The surface this binder covers is a stretch of β-sheet, with its connecting loops and nearby helices, on the bacterial large ribosomal subunit protein uL18. The binder is a helical miniprotein of 67 residues.

Target sequence: MAKTTSGLNQRKRRHIRVRKKVAGTSDRPRLSVFRSANHIYAQVIDDDNGNTIASASTVEADINQQKDGKTKVEIAAIVGKLAGERATEKGVNKVVFDRAGFKYHGRVKALAEGARKAGLDF

Starting binder: SEEEERRAKEREVAKLSAFLRRRFGKQPKEMMTFLEEQIARAGGPANKRALERLLAEIIEEDRRRRQ

This is the structural model for those sequences.
């Protein structure tokens, strides 16, 4: 019946964040985002089959052509919409969003909203 | 300068590399497939070369692990 000491130590160890993986399936793939200072990437991943169904990023020529006169947030929305359109063309309608440790604001939020405008449900 | 621009693009790709390895660790096929798609769509030779170098690193690392 002496569990109190173990309880306190377990509570302190729980403050060290245990990162849980977001996983998708073939029926509900994972929309994953990566953001750096100059680029943003979106992937729609089928974790059951281990492949990427659709992707989009600021590295692409078509996206680069649209960057003139737009903010990074506006471009992130375009990337999200393009990834969502490509996923929808492959029959994907529902995803789980994996913000990959980035805060849900700014470019990450804009990407997610663009994907929703393209028809992805999450 | 040209060298400074190249180094800046390499730093960006290094951040992408760290992200991919963290998210796909022991699943190099997913990293390779993703990079191949991005290389095929890449605008500009500097972006393309930087991604190709990362892909080559991942292929070589996978080969060494199989040894």
């Amino acid at each position: 019946m002496a569990k109190t000491t173990s309880g306190l130590n377990q509570r302190k160890r729980r403050h060290i964040r245990v990162r849980k993986k977001v996983a998708g399936t073939s029926d509900r793939p994972r929309l994953s985002v990566f953001r750096s200072a100059n680029h943003i990437y979106a992937q729609v991943i089928d974790d059951d089959n281990g492949n990427t169904i659709a992707s989009a990023s600021t590295v692409e020529a078509d996206i680069n052509q649209q960057k003139d006169g737009k903010t990074k947030v506006e471009i992130a929305a375009i990337v999200g919409k393009l990834a969502g359109e490509r996923a929808t063309e492959k029959g994907v309608n529902k995803v789980v969003f994996d913000r990959a440790g980035f805060k849900y604001h700014g470019r990450v939020k804009a990407l997610a909203e663009g994907a929703r405008k393209a028809g992805l449900d999450f | 300068s040209e060298e400074e621009e190249r180094r800046a693009k390499e730093r960006e790709v290094a951040k992408l590399s760290a992200f991919l390895r963290r998210r796909f660790g022991k699943q190099p096929k997913e990293m390779m497939t993703f990079l191949e798609e991005q290389i095929a769509r890449a605008g500009g030779p500097a972006n393309k070369r930087a991604l190709e170098r990362l892909l080559a690193e991942i292929i070589e690392e996978d080969r060494r692990r199989r040894q």

All structures and binding outcomes here come from a prediction model, and none is measured in an assay. Each mutant is made from the best design so far, which I call the parent, and is compared with it. The first parent is the starting binder, which the model cannot place reliably on the target.

L51V appears detrimental to predicted binding. It replaces a leucine in binder helix 3 with a shorter, β-branched side chain. Neither version has a dependable pose, so contacts cannot explain the result, though valine generally suits a helix less well than leucine. L51 stays.

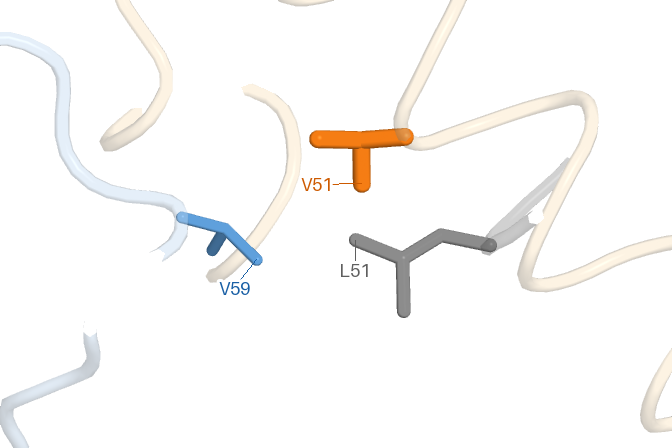
L51V near target V59, with the old binder laid onto the new pose, the old side chain in gray, the new one in orange and the target in blue. The close-ups each come from a single predicted structure, whose polar contacts are dashed; some don't hold up in repeat predictions, and the text doesn't count them.

For F24Y, the predicted binding outlook is neutral. The mutation adds a hydroxyl to an aromatic ring in binder helix 1. The binder's placement is uncertain with or without it, so I cannot assign that group a partner, and the parent keeps F24.

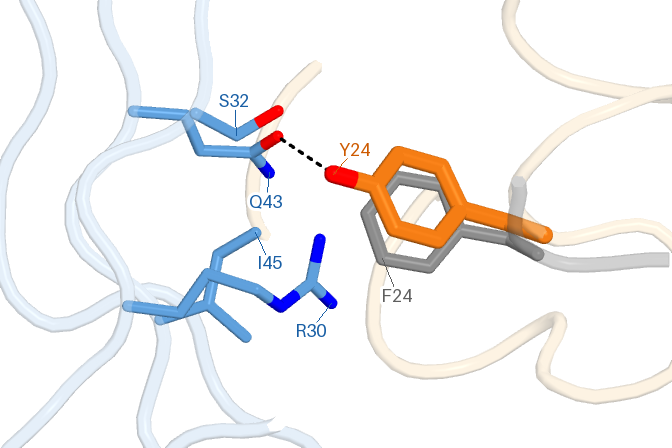
F24Y with target R30, S32, Q43 and I45.

For binding to the target, L16K is predicted to be harmful. A hydrophobic side chain in helix 1 becomes a charged one, which would be costly if it has to be buried. That is only an inference, since neither complex is modelled with confidence. The mutation is dropped.

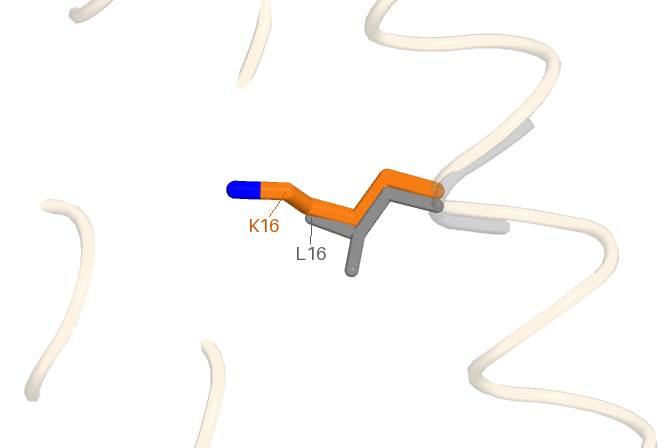
L16K, with the old binder laid onto the new pose and no target residue near enough to draw.

The E12L mutant is expected to bind less avidly than the parent. Leucine removes a charge from helix 1, along with the side chain's ability to accept hydrogen bonds. The pose remains unresolved, so there is no specific lost contact to point to. E12 is retained.

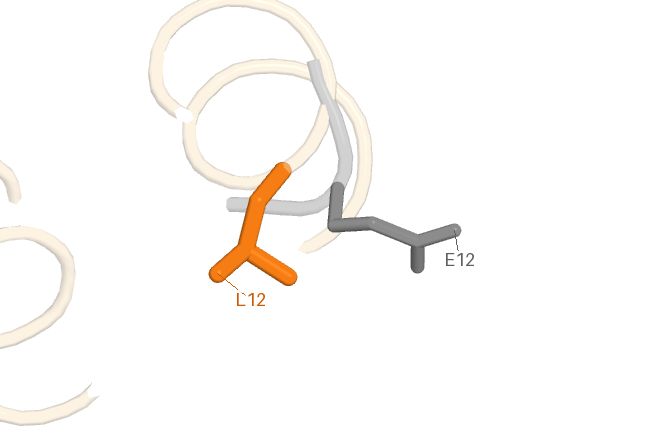
E12L, with the old binder laid onto the new pose and no target residue within drawing range.

The R41D mutant is also modelled as binding less tightly than the parent. This mutation in helix 2 reverses the charge and greatly shortens the side chain. Without a trustworthy pose for either design, I cannot say which change matters. R41 stays.

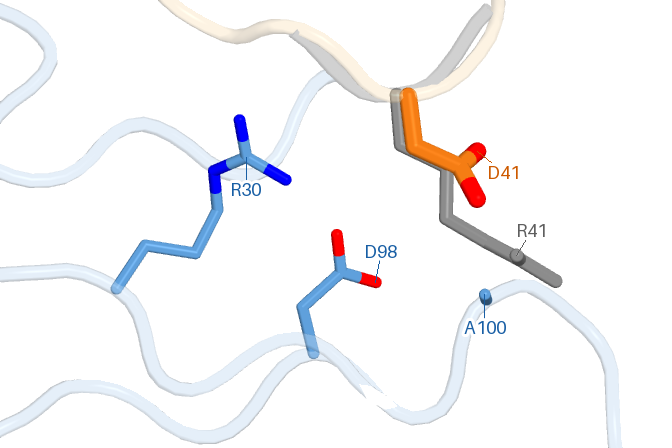
R41D with target R30, D98 and A100, the old binder laid onto the new pose.

With L16I, the binder is predicted to hold the target less firmly. Isoleucine matches leucine in size and is similarly hydrophobic, but it branches closer to the backbone. Shape or helix preference may therefore matter at this helix 1 position, although the docking is still too uncertain to tell. The parent is unchanged.

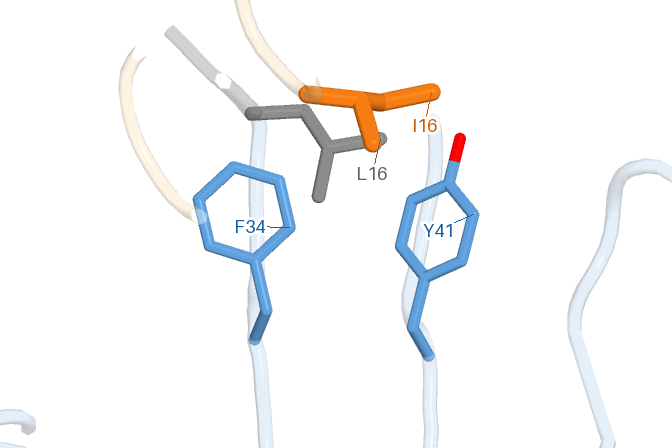
L16I with target F34 and Y41.

N47M appears strongly beneficial to predicted binding. The model now settles on a pose, in which M47 of binder helix 3 rests against V59 in a target loop. A flexible, nonpolar methionine is a more natural neighbour for valine than a polar asparagine, and this contact plausibly helps anchor the binder. N47M becomes the parent, giving us an interface against which to read mutations.

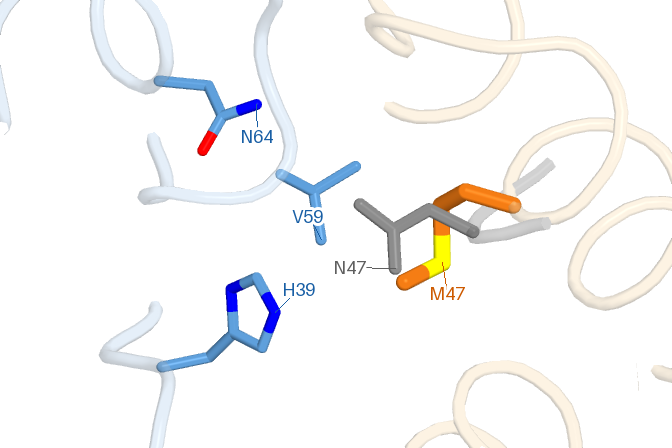
N47M with target H39, V59 and N64.

For R41I, the computed binding outlook is strongly negative. In the parent, binder R41 lies against target E60 and R86, and its backbone hydrogen bonds to the backbone of target A61. With isoleucine, the reliable pose is lost. The positive charge near target R86 might look worth removing, but the long arginine seems to fit here despite it. Both isoleucine and the earlier aspartate are shorter and less favorable in a helix, which could account for both results. R41 is kept.

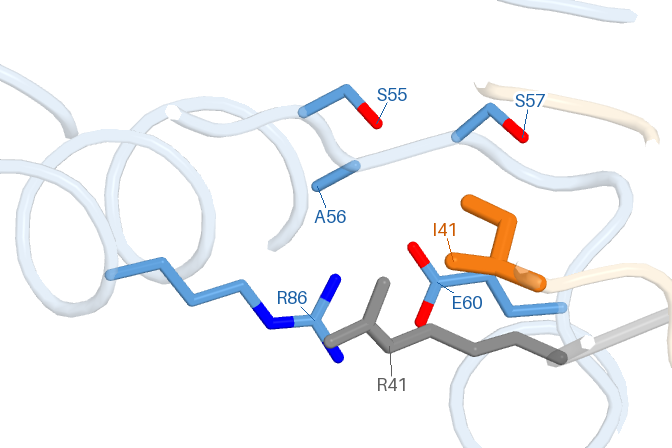
R41I with target S55, A56, S57, E60 and R86.

For binding to the target, E37K is predicted to be very harmful. Binder E37, in helix 2, hydrogen bonds to both the backbone and side chain of target S55. Lysine gives up those bonds, leans on target T52 and brings its positive charge near target K90. Elsewhere, binder F24 loses contact with target Q43, and binder E30 loses its contact with target N51 and its backbone hydrogen bond to target T52. My reading is that this strand needs a hydrogen bond acceptor opposite it, which the lysine side chain cannot supply. The mutation is not kept.

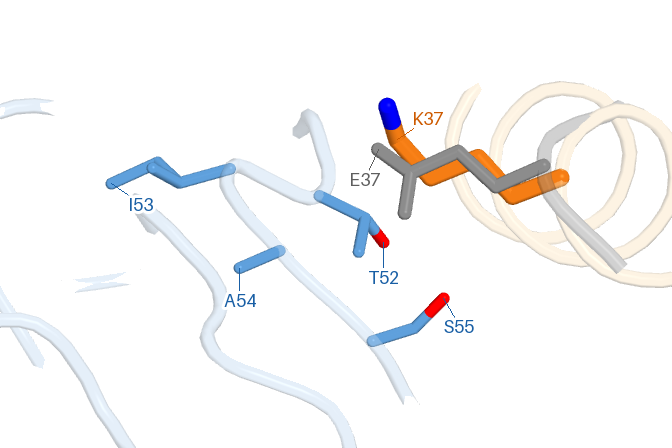
E37K with target T52, I53, A54 and S55.

The L16F mutant is expected to bind far less avidly than the parent. Binder L16 nestles against target F34 and Y41. Phenylalanine touches the same rings, but the pose shifts. Binder E12 loses its hydrogen bond to target Y41 and gains one to target N38, while binder F19 and F24 lose contact with target A100 and Q43, respectively. The larger ring probably cannot fit without displacing helix 1. Together with L16K and L16I, this suggests a site sensitive to size and shape as well as polarity. L16 stays.

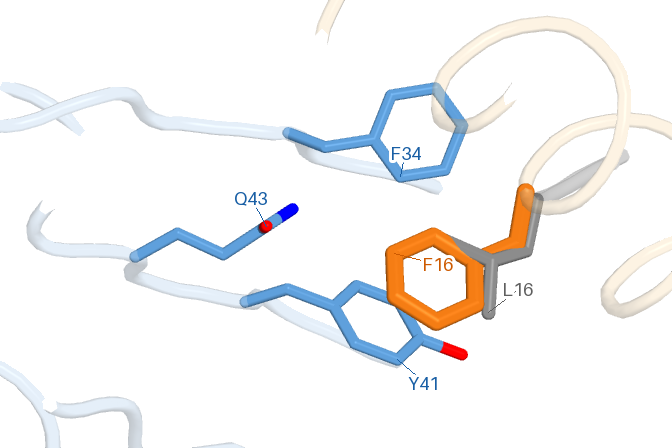
L16F with target F34, Y41 and Q43.

The E37Q mutant is modelled as binding more tightly than the parent. Glutamine preserves the hydrogen bonds to target S55, adds one to the backbone of target T52 and makes contact with target A54. Binder T33 also comes up against target N51. An amide can both donate and accept hydrogen bonds, so it probably complements the exposed strand better than glutamate, which only accepts, or lysine, which only donates. The parent is now E37Q+N47M.

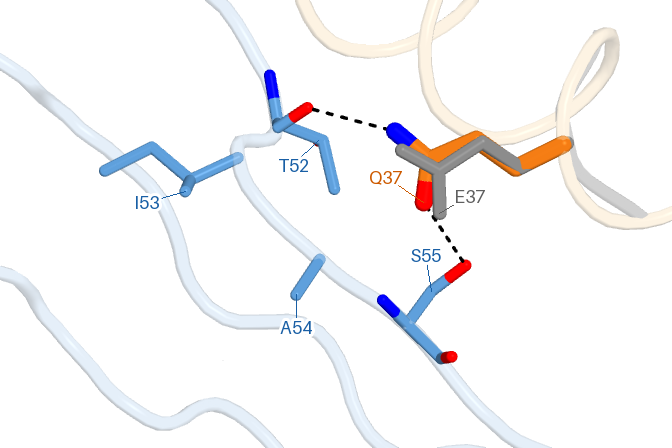
E37Q with target T52, I53, A54 and S55.

With R23E, the binder is predicted to hold the target about as firmly as before. Binder R23, in helix 1, forms a salt bridge with target D98 and touches target A100, but it also sits near the positive target R30. Glutamate loses those contacts and has a like-charged neighbour of its own in D98. With both charges present on this patch, perhaps neither sign has a clear advantage. The parent keeps R23.

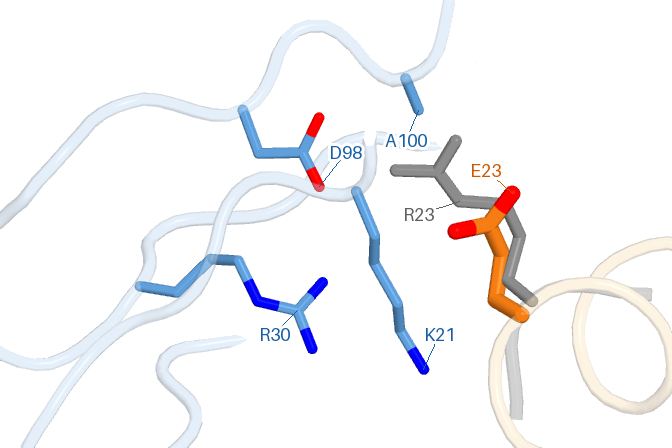
R23E with target K21, R30, D98 and A100.

E12T appears severely detrimental to predicted binding. In the parent, binder E12 hydrogen bonds to target S36 and Y41 and lies against target H39. With threonine, the model can no longer place the binder confidently. Threonine is polar but probably too short to reach those hydroxyls, while the leucine tried earlier cannot hydrogen bond through its side chain at all. The position seems to need both reach and an acceptor, and E12 stays.

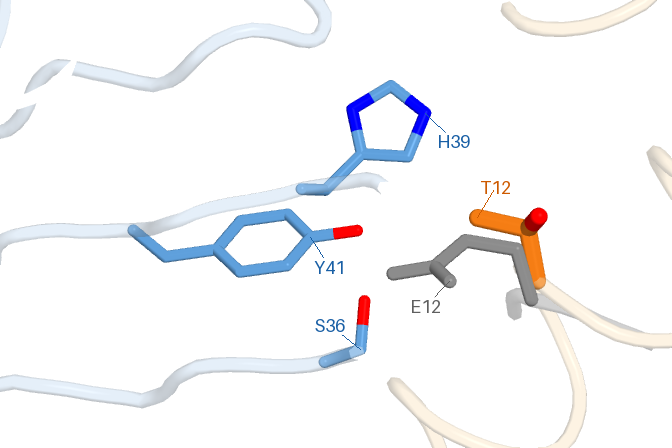
E12T laid onto the parent's pose, with target S36, H39 and Y41.

For E30V, the predicted binding outlook is positive. Binder E30, in helix 2, sits against target I45, G50 and N51, with its carboxylate near the negative target D47. Valine keeps that packing and the main-chain hydrogen bonds to target G50 and T52, while binder Q27, in the adjacent loop, gains a hydrogen bond to D47. The likely benefit is relief of charge repulsion, plus a more suitable nonpolar neighbour for I45. The parent becomes E30V+E37Q+N47M.

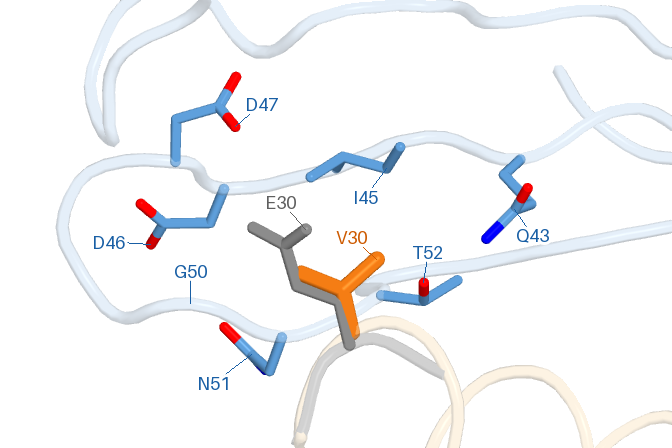
E30V with target I45, D47, G50, N51 and T52 among the surrounding residues.

For binding to the target, F24Y on this parent is predicted to be inconsequential. Binder F24 contacts target Q43 and I45. Tyrosine keeps the I45 contact, loses the one with Q43 and hydrogen bonds to target S32. The gain and loss may roughly cancel, especially as a hydroxyl must give up bonds to water to enter an interface. F24 is retained.

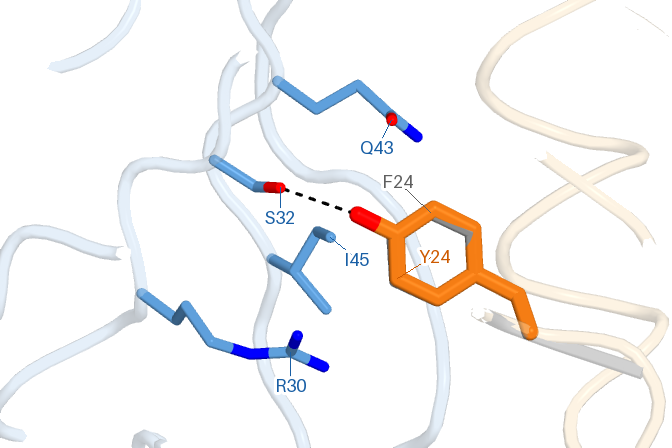
F24Y with target R30, S32, Q43 and I45.

The A40E mutant is expected to bind about as well as the parent. Position 40 is in binder helix 2, next to R41, but neither alanine nor glutamate makes a persistent contact with the target. That probably explains why the added charge matters so little. The mutation is not carried forward.

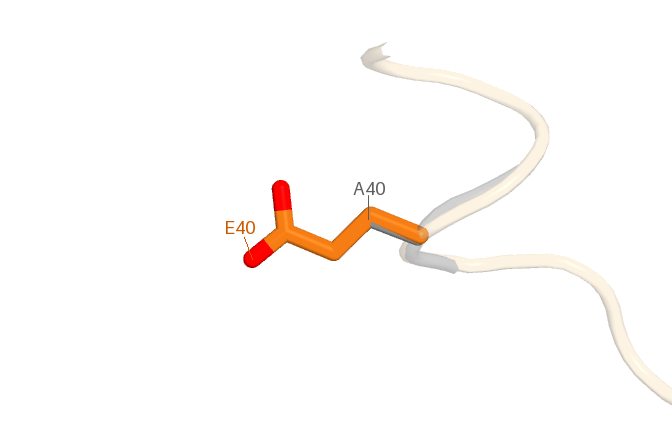
A40E, with no target residue close enough to draw.

The best design of the series is E30V+E37Q+N47M, which ranks far above the start in predicted binding and has a confidently modelled interface.

Final binder: SEEEERRAKEREVAKLSAFLRRRFGKQPKVMMTFLEQQIARAGGPAMKRALERLLAEIIEEDRRRRQ

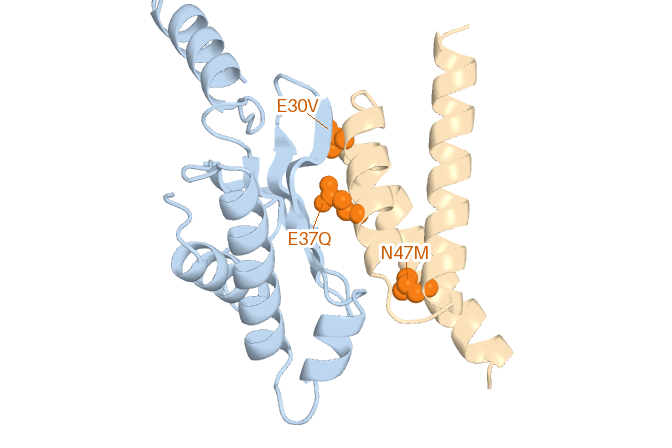
The whole final complex, with the target in pale blue, the binder in pale orange and the side chains that differ from the start as orange spheres.

So what does this target want? On binder helix 1, the predictions favor a long hydrogen bond acceptor, E12, reaching target S36 and Y41, and a leucine at 16 against target F34 and Y41. Binder F19 and F24 extend the packing across target F34, A100, Q43 and I45, though F19 is never varied. Position 24 tolerates either phenylalanine or tyrosine, and 23 either arginine or glutamate.

On helix 2, they favor a small nonpolar residue at 30 beside target I45 and D47, an amide at 37 to pair with target T52 and S55, and arginine at 41 by target E60. Binder F34 also lies on the sheet, and binder Q38 hydrogen bonds to target S55, S57 and E60, but neither is tested by mutation. On helix 3, the preference is for a nonpolar methionine at 47 against target V59, the mutation with the largest predicted gain.

The predictions argue against shortening the side chains at binder positions 12 and 41, or putting charge, extra bulk or β-branching at 16. They also disfavor lysine at 37, and an acidic residue at 30, where it faces target D47.